A phenylalanine on a strand near the start of the chain was the lone aromatic residue in the site studied here, which also took in the adjoining loop and the faces of neighbouring helices. The target was a plasmid stabilization protein from Verrucomicrobiaceae, or possibly one domain of it, and the binder was a nanobody of 126 residues. All structures and binding effects described here came from computation and, however plausible, were never measured.

Target sequence: MLPAVFHQEAIQELEEAVVWYAERSPRVAARFQEAIEAGVRSAQEHPERHAFLRQTGKRAVRLDRYPYLIVYEQHPGHIWINAIAHEKRHPDYWLGREL

Starting nanobody: QVQLVESGGGLVQAGGSLRLSCAVSGRTGNFPTMGWFRQAPGKEREFVAGILLLGGKTYVADSAKGRFTISRDNAKNSVYLQMDSLKPEDTALYYCAATGIWLPELISRPEDYQYWGQGTQVTVSS

Co-folded model of the target and the binder:
């Protein structure tokens, strides 16, 4: 299983999403965090399993019950989490993120 | 520039308590993993406790279980170590550490932490 490295802006996106859900329901926010954790774990265990996002060169874990993507790349020895992105947002804003 | 600043160390009698704080500056988001390590003279740096942003899960070294509690305040970008029932063998320089790596199985590995504080001394007298 590979370690996951988060881009700083991906962390900010995760925190913003959690706040958004928590303002509506703390229980839903907790379940969202669990879904993100499970999605990150899935990418760590099976990094080649998830589909590429069109022609971005990056893969995504699609959350089952939430309109979010965990956008990542596989690197030797780790996966790099580019974004925790709402699925309807255009990828332009995170394509330039680099380690 | 990211900086981690520890505070709250000091001299305390065995059986006493201390609360360490670690403030993070130079970064707008919280780290996915933060931890406390300690180093006694002539010994290697060892893991004490760690905390994950996702789910808030905590890990405490066997030597500190039941006595130490790690917590965080994401709004203040700060991490805390509550140390109760202190023993002379807890005497050490305590370091706060942070990393962008999320892998709970590796939370105790100091080589995976990217940022370190200067340390705060804890001395427990018998």
């Amino acid at each position: 299983m590979l370690p996951a490295v988060f881009h700083q802006e991906a962390i900010q996106e995760l925190e913003e999403a959690v706040v958004w859900y928590a303002e509506r329901s703390p229980r839903v926010a907790a379940r969202f965090q669990e879904a993100i954790e499970a999605g990150v774990r899935s990418a760590q265990e099976h990094p080649e399993r998830h589909a590429f996002l069109r022609q971005t060169g990056k893969r995504a874990v699609r959350l089952d019950r939430y309109p979010y993507l965990i956008v990542y790349e596989q690197h030797p020895g780790h996966i790099w989490i580019n974004a925790i992105a709402h699925e309807k947002r255009h990828p332009d804003y995170w394509l330039g993120r680099e380690l | 520039q990211v900086q981690l600043v520890e505070s709250g160390g000091g001299l305390v009698q065995a059986g006493g308590s201390l609360r360490l704080s670690c403030a993070v500056s130079g970064r707008t988001g919280n780290f996915p993993t933060m931890g406390w390590f300690r180093q006694a003279p002539g010994k290697e740096r060892e893991f004490v406790a760690g905390i994950l942003l996702l789910g808030g899960k905590t890990y405490v070294a066997d030597s500190a279980k039941g006595r130490f509690t790690i917590s965080r305040d994401n709004a203040k970008n700060s991490v805390y170590l509550q140390m109760d029932s202190l023993k002379p063998e807890d005497t050490a320089l305590y370091y706060c550490a942070a990393t962008g790596i999320w892998l709970p199985e590796l939370i105790s590995r100091p080589e995976d932490y990217q940022y370190w504080g200067q340390g705060t001394q804890v001395t427990v007298s018998s």

Residues are numbered sequentially along each chain, not by an antibody scheme. At the outset, the nanobody's CDR1 lay against the target's F6, Q8, I11, Q12 and E15. CDR2 met the helical residues I11, L14, E15 and I36. CDR3 ran alongside the target's strand and reached both M1 and the helix carrying R41. Each candidate was made from the best design so far and compared with it.

## Candidate 1: G55D

With G55D in CDR2, computed binding went down. The glycine had only grazed the target's Q33, and the aspartate variant could not be placed reliably on the target. The target's E37 lay nearby, so repulsion between carboxylates was a plausible cause. The starting design was retained.

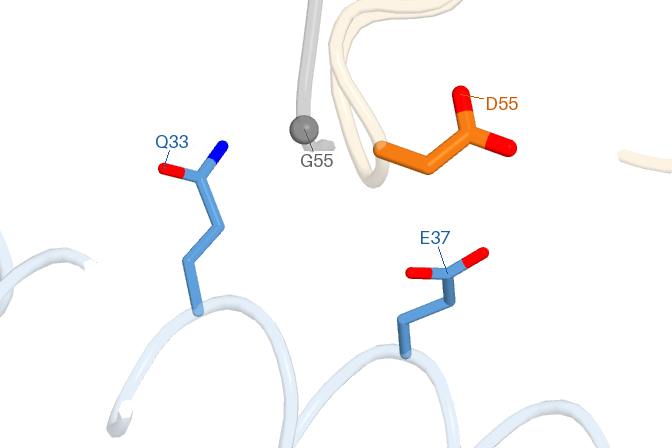
G55D near the target's Q33 and E37, with the old side chain in gray, the new one in orange and target residues in blue. Each close-up shows one of several predicted models, with close polar atoms joined by dashes; the description keeps to bonds found in a majority of the models.

## Candidate 2: L53T

The CDR2 swap L53T was predicted to impair binding and was dropped. Leucine had rested against the target's I11 and E15, whereas threonine gave no dependable model of the complex. Being shorter and partly polar, threonine probably covered the hydrocarbon of I11 less well.

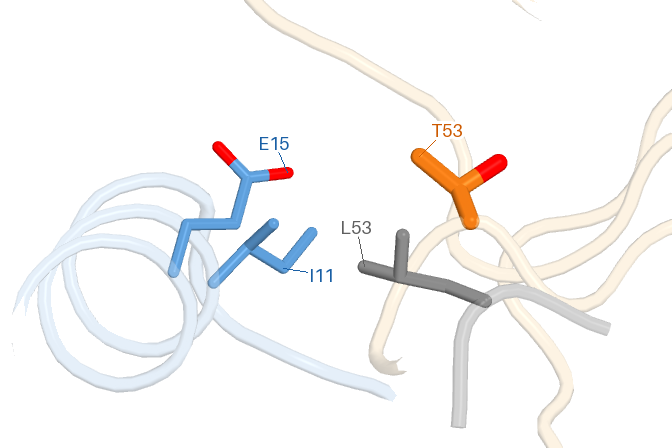
L53T beside the target's I11 and E15.

## Candidate 3: L53I/L54I

L53I/L54I ranked far better and became the best design so far. The binder's I53 kept the leucine's contacts with the target's I11 and E15. Its neighbour I54 still met the target's L14 and I36, and now touched E37 as well.

Isoleucine matches leucine in size and nonpolar character but branches closer to the backbone, which may have improved the fit against the helices. Branching alone had not sufficed with threonine at 53. Since the swaps came together, neither could be credited separately.

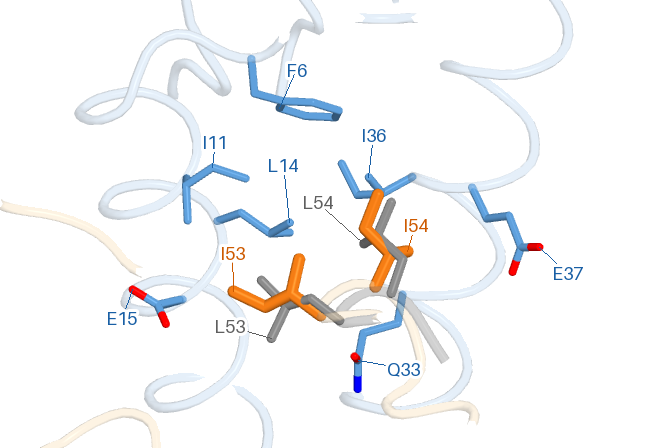
L53I/L54I among the target's F6, I11, L14, E15, Q33, I36 and E37.

## Candidate 4: I54R

I54R sent computed binding sharply down, and isoleucine stayed. The contacts with the target's L14, I36 and E37 gave way to an uncertain binding arrangement. Although arginine can pair with glutamate, this position also faced nonpolar side chains, where a long, charged group was probably hard to accommodate.

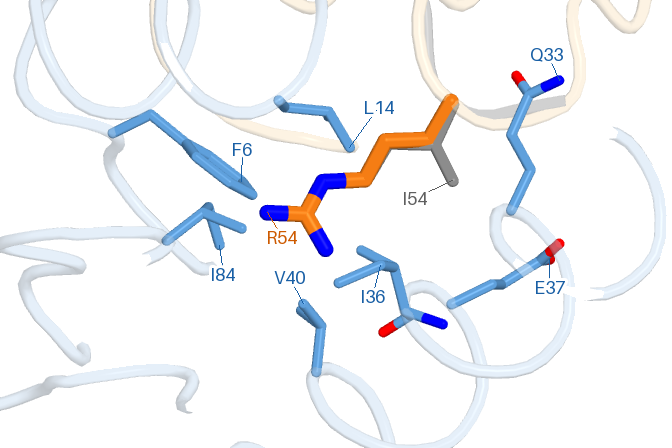
I54R, laid onto the earlier design's pose, with the target's F6, L14, Q33, I36, E37, V40 and I84.

## Candidate 5: G29R

The CDR1 variant G29R was expected to be a weaker binder and was set aside. Glycine had been in marginal contact with the target's Q8, I11 and E15, but arginine brushed only Q8. The binder's R27 also lost its contact with Q8. The added side chain may have shifted the loop while finding no partner of its own.

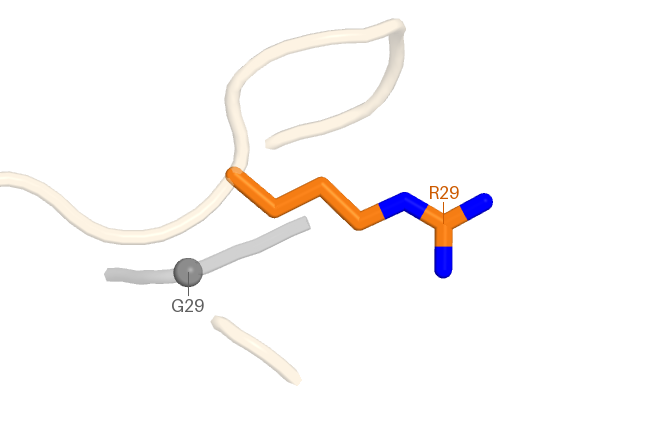
G29R, with the old binder laid onto the new pose and no target residue close enough to be drawn.

## Candidate 6: G56S

G56S left computed binding about the same. Serine, like the glycine before it, made only glancing contact with the target's Q33. This edge of CDR2 apparently had room for a small side chain but offered it little, and glycine was kept.

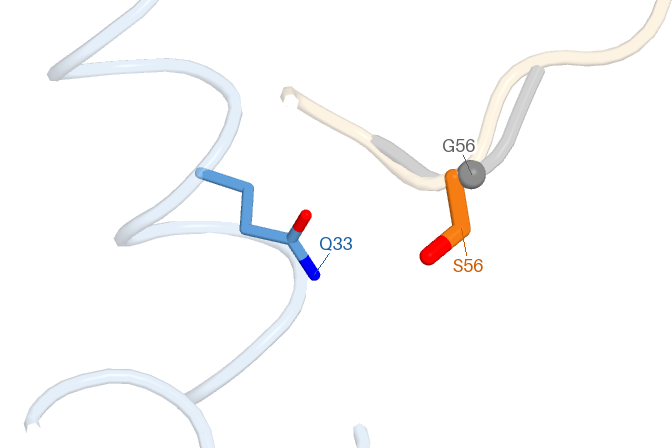
G56S next to the target's Q33.

## Candidate 7: G55Y

The G55Y candidate was predicted to bind much more weakly and went no further. In the best design so far, the backbone of G55 formed a hydrogen bond to the target's Q33, but with tyrosine no convincing complex emerged. A broad, rigid ring may have been too awkward to fit beside the target's Q33 and E37.

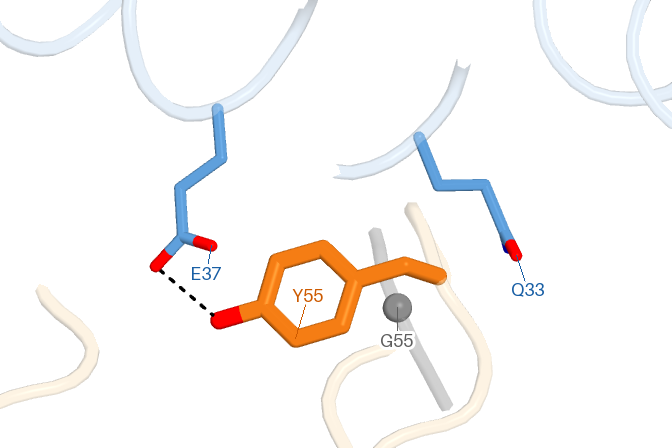
G55Y by the target's Q33 and E37.

## Candidate 8: G100P

G100P, in CDR3, was predicted to improve binding and was carried forward. Glycine had formed a backbone-to-backbone hydrogen bond with the target's F6. Proline preserved that bond and laid its ring against the target's V5.

Proline has no amide hydrogen to donate, but its carbonyl can still accept a hydrogen bond. The gain probably reflected the new nonpolar contact, perhaps helped by a stiffer loop.

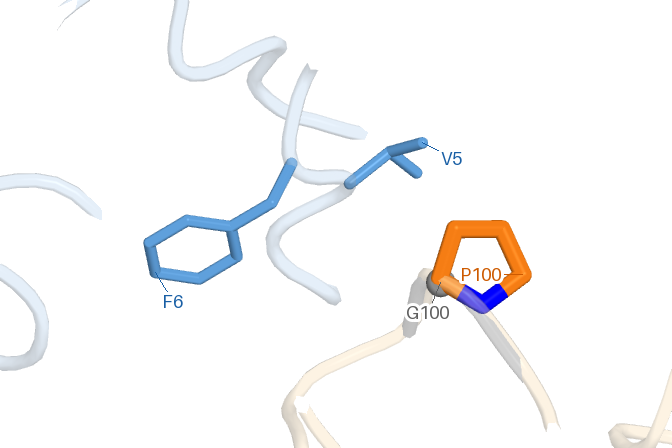
G100P alongside the target's V5 and F6.

## Candidate 9: G55Q

Computed binding went up with G55Q, which joined the best design so far. The backbone hydrogen bond to the target's Q33 survived. The new side chain also lay along the target's Q33 and E34 and formed a hydrogen bond to E37.

Glutamine is neutral and flexible, and its amide can donate to a carboxylate. That plausibly suited an acidic surface better than aspartate's charge or tyrosine's ring, although those swaps had been tried in earlier designs.

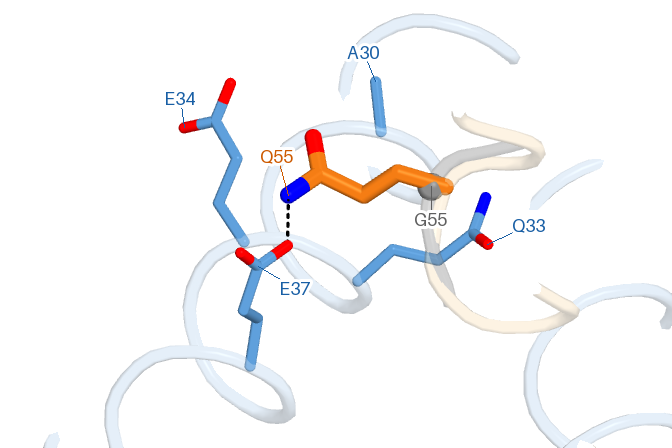
G55Q with the target's A30, Q33, E34 and E37.

## Candidate 10: I101F

The CDR3 swap I101F ranked far worse and was not kept. Isoleucine had lightly touched the target's P3, A4 and V5, while phenylalanine made firmer contact with V5. The contacts did not explain the loss. One possibility was that the ring strained a loop whose flanking residues, P100 and W102, both bonded to the target's backbone.

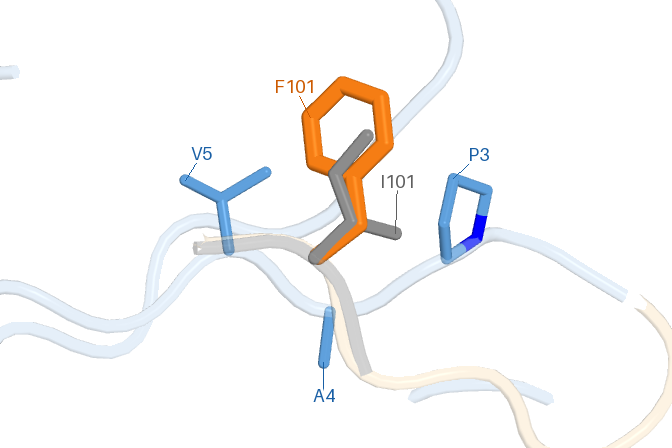
I101F opposite the target's P3, A4 and V5.

## Candidate 11: P32I

P32I, in CDR1, was predicted to impair binding severely, so proline remained. Its ring had sat against the target's F6 and I11, and the isoleucine variant had no well-defined position on the target. Both residues are nonpolar, which suggested that proline's compact shape or its restraint on the backbone was what mattered.

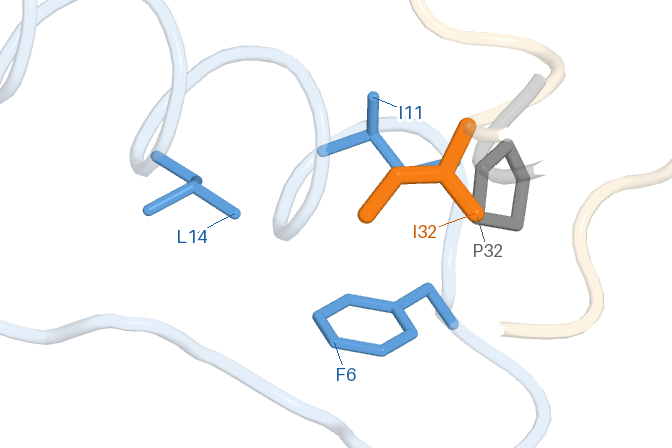
P32I near the target's F6, I11 and L14.

## Candidate 12: W102D

With W102D, computed binding fell steeply, and the swap was discarded. This CDR3 tryptophan had bridged strand and helix, contacting the target's F6, E37, V40, R41 and Q44. Its backbone formed hydrogen bonds with the backbone of A4 and with Q44.

The aspartate variant yielded no trustworthy complex. A small carboxylate could hardly replace the indole's broad surface, and it would have brought negative charge close to the target's F6, V40 and E37.

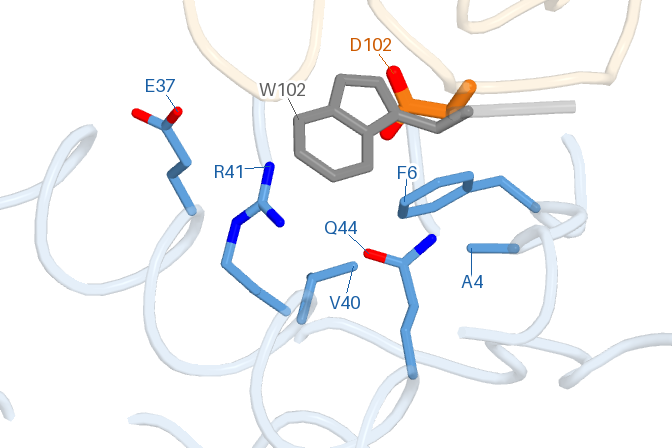
W102D amid the target's A4, F6, E37, V40, R41 and Q44.

## Candidate 13: R27G/L103W

R27G/L103W was expected to be a much weaker binder, and neither swap was adopted. In CDR1, glycine retained only a trace of arginine's contact with the target's Q8. In CDR3, tryptophan kept leucine's contacts with the target's M1 and P3 and added L2.

Elsewhere, the binder's T28 settled against Q8, and its I54 gained contact with F6 and a backbone hydrogen bond to Q33. Meanwhile its N30 no longer nestled against E15, and its Q55 lost the backbone bond to Q33. These scattered changes suggested a shifted fit, for which either swap could have been responsible.

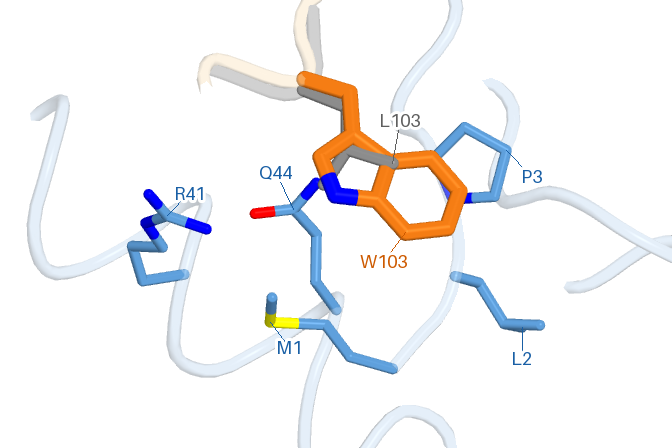
L103W with the target's M1, L2, P3, R41 and Q44.

## Candidate 14: E105S

The CDR3 variant E105S was predicted to bind far more weakly, and glutamate was retained. It had formed a salt bridge with the target's R41, whereas the short, neutral serine made no lasting contact. CDR2 changed too: Q55 lost contact with the target's E34, and K57 lost a salt bridge to the target's E37. The charge pair at R41 may therefore have steadied the binder along the whole helix.

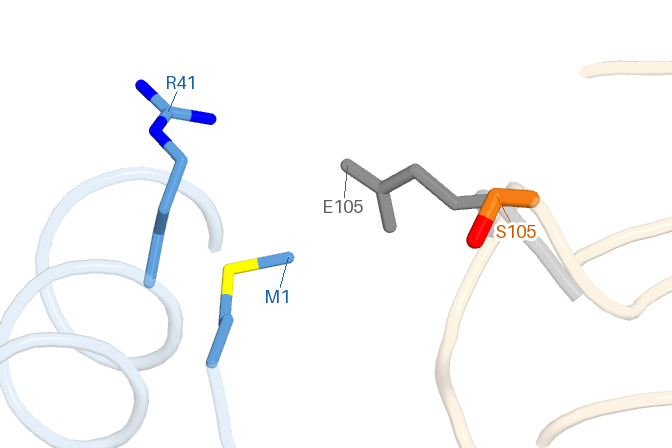
E105S near the target's M1 and R41.

## Candidate 15: P104A

P104A ranked much worse and was left behind. Proline had leaned on the target's R41, which alanine scarcely reached. The binder's W102 also lost its backbone hydrogen bond to the target's Q44, and L103 lost contact with the target's P3. Proline thus seemed both to supply a contact and to hold its CDR3 neighbours in place.

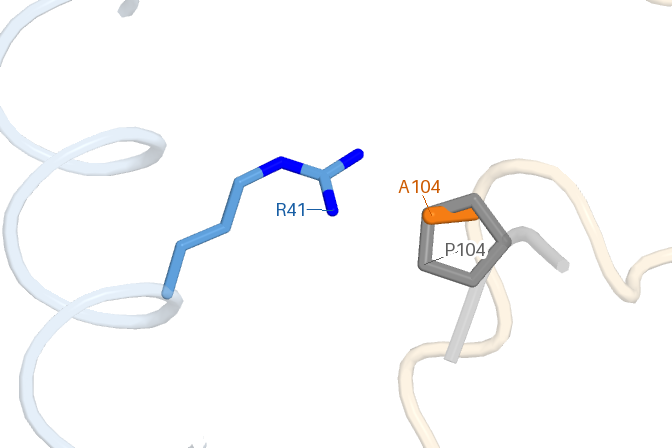
P104A beside the target's R41.

## Candidate 16: I54V/L103Y

Computed binding went down with I54V/L103Y, and the pair was not taken up. In the best design so far, I54 rested against the target's E37, while valine met Q33, I36 and E37. Tyrosine at 103 kept the contacts with the target's M1 and P3 and added a hydrogen bond to the backbone of M1. The binder's T28 gained a hydrogen bond to the target's Q8.

These additions did not account for the decline, and the effects of the swaps could not be separated.

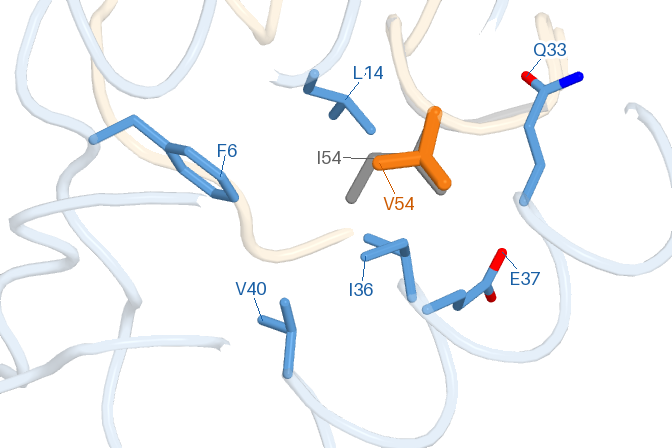
I54V among the target's F6, L14, Q33, I36, E37 and V40.

## The resulting design

The best design overall carried L53I/L54I/G55Q/G100P. It ranked far better than the starting nanobody, and its interface was predicted with confidence.

Final nanobody: QVQLVESGGGLVQAGGSLRLSCAVSGRTGNFPTMGWFRQAPGKEREFVAGILIIQGKTYVADSAKGRFTISRDNAKNSVYLQMDSLKPEDTALYYCAATPIWLPELISRPEDYQYWGQGTQVTVSS

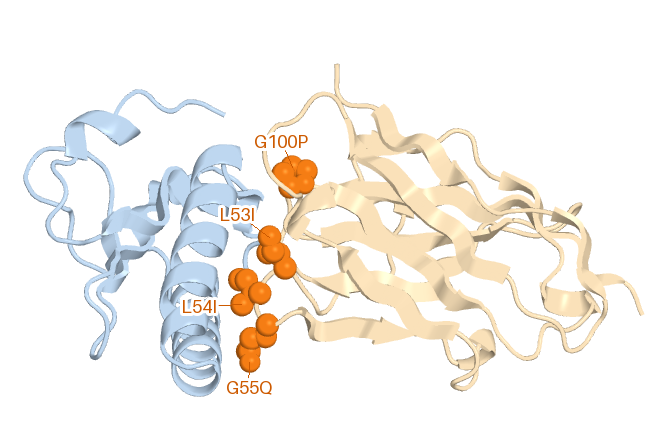
The whole final complex, with the target in pale blue, the binder in pale orange and the side chains that differ from the start as orange spheres.

## What the target asked of a binder

The predictions favored a CDR3 that bonded to the target's backbone at A4 and F6, with proline at 100 against V5 and tryptophan at 102 between strand and helix. Proline at 104 and glutamate at 105 engaged the target's R41. In CDR1, compact P32 suited the target's F6 and I11. CDR2 did best with isoleucines at 53 and 54 and a neutral, flexible hydrogen-bond donor at 55, facing the target's E37.

The predictions disfavored threonine at 53, charged residues at 54 or 102 (arginine and aspartate, respectively), and aspartate or tyrosine at 55. They also went against arginine at 29, phenylalanine at 101, and giving up P32, P104 or E105. Aromatic residues at 103 appeared only in paired swaps that ranked worse, so their own effect remained unknown.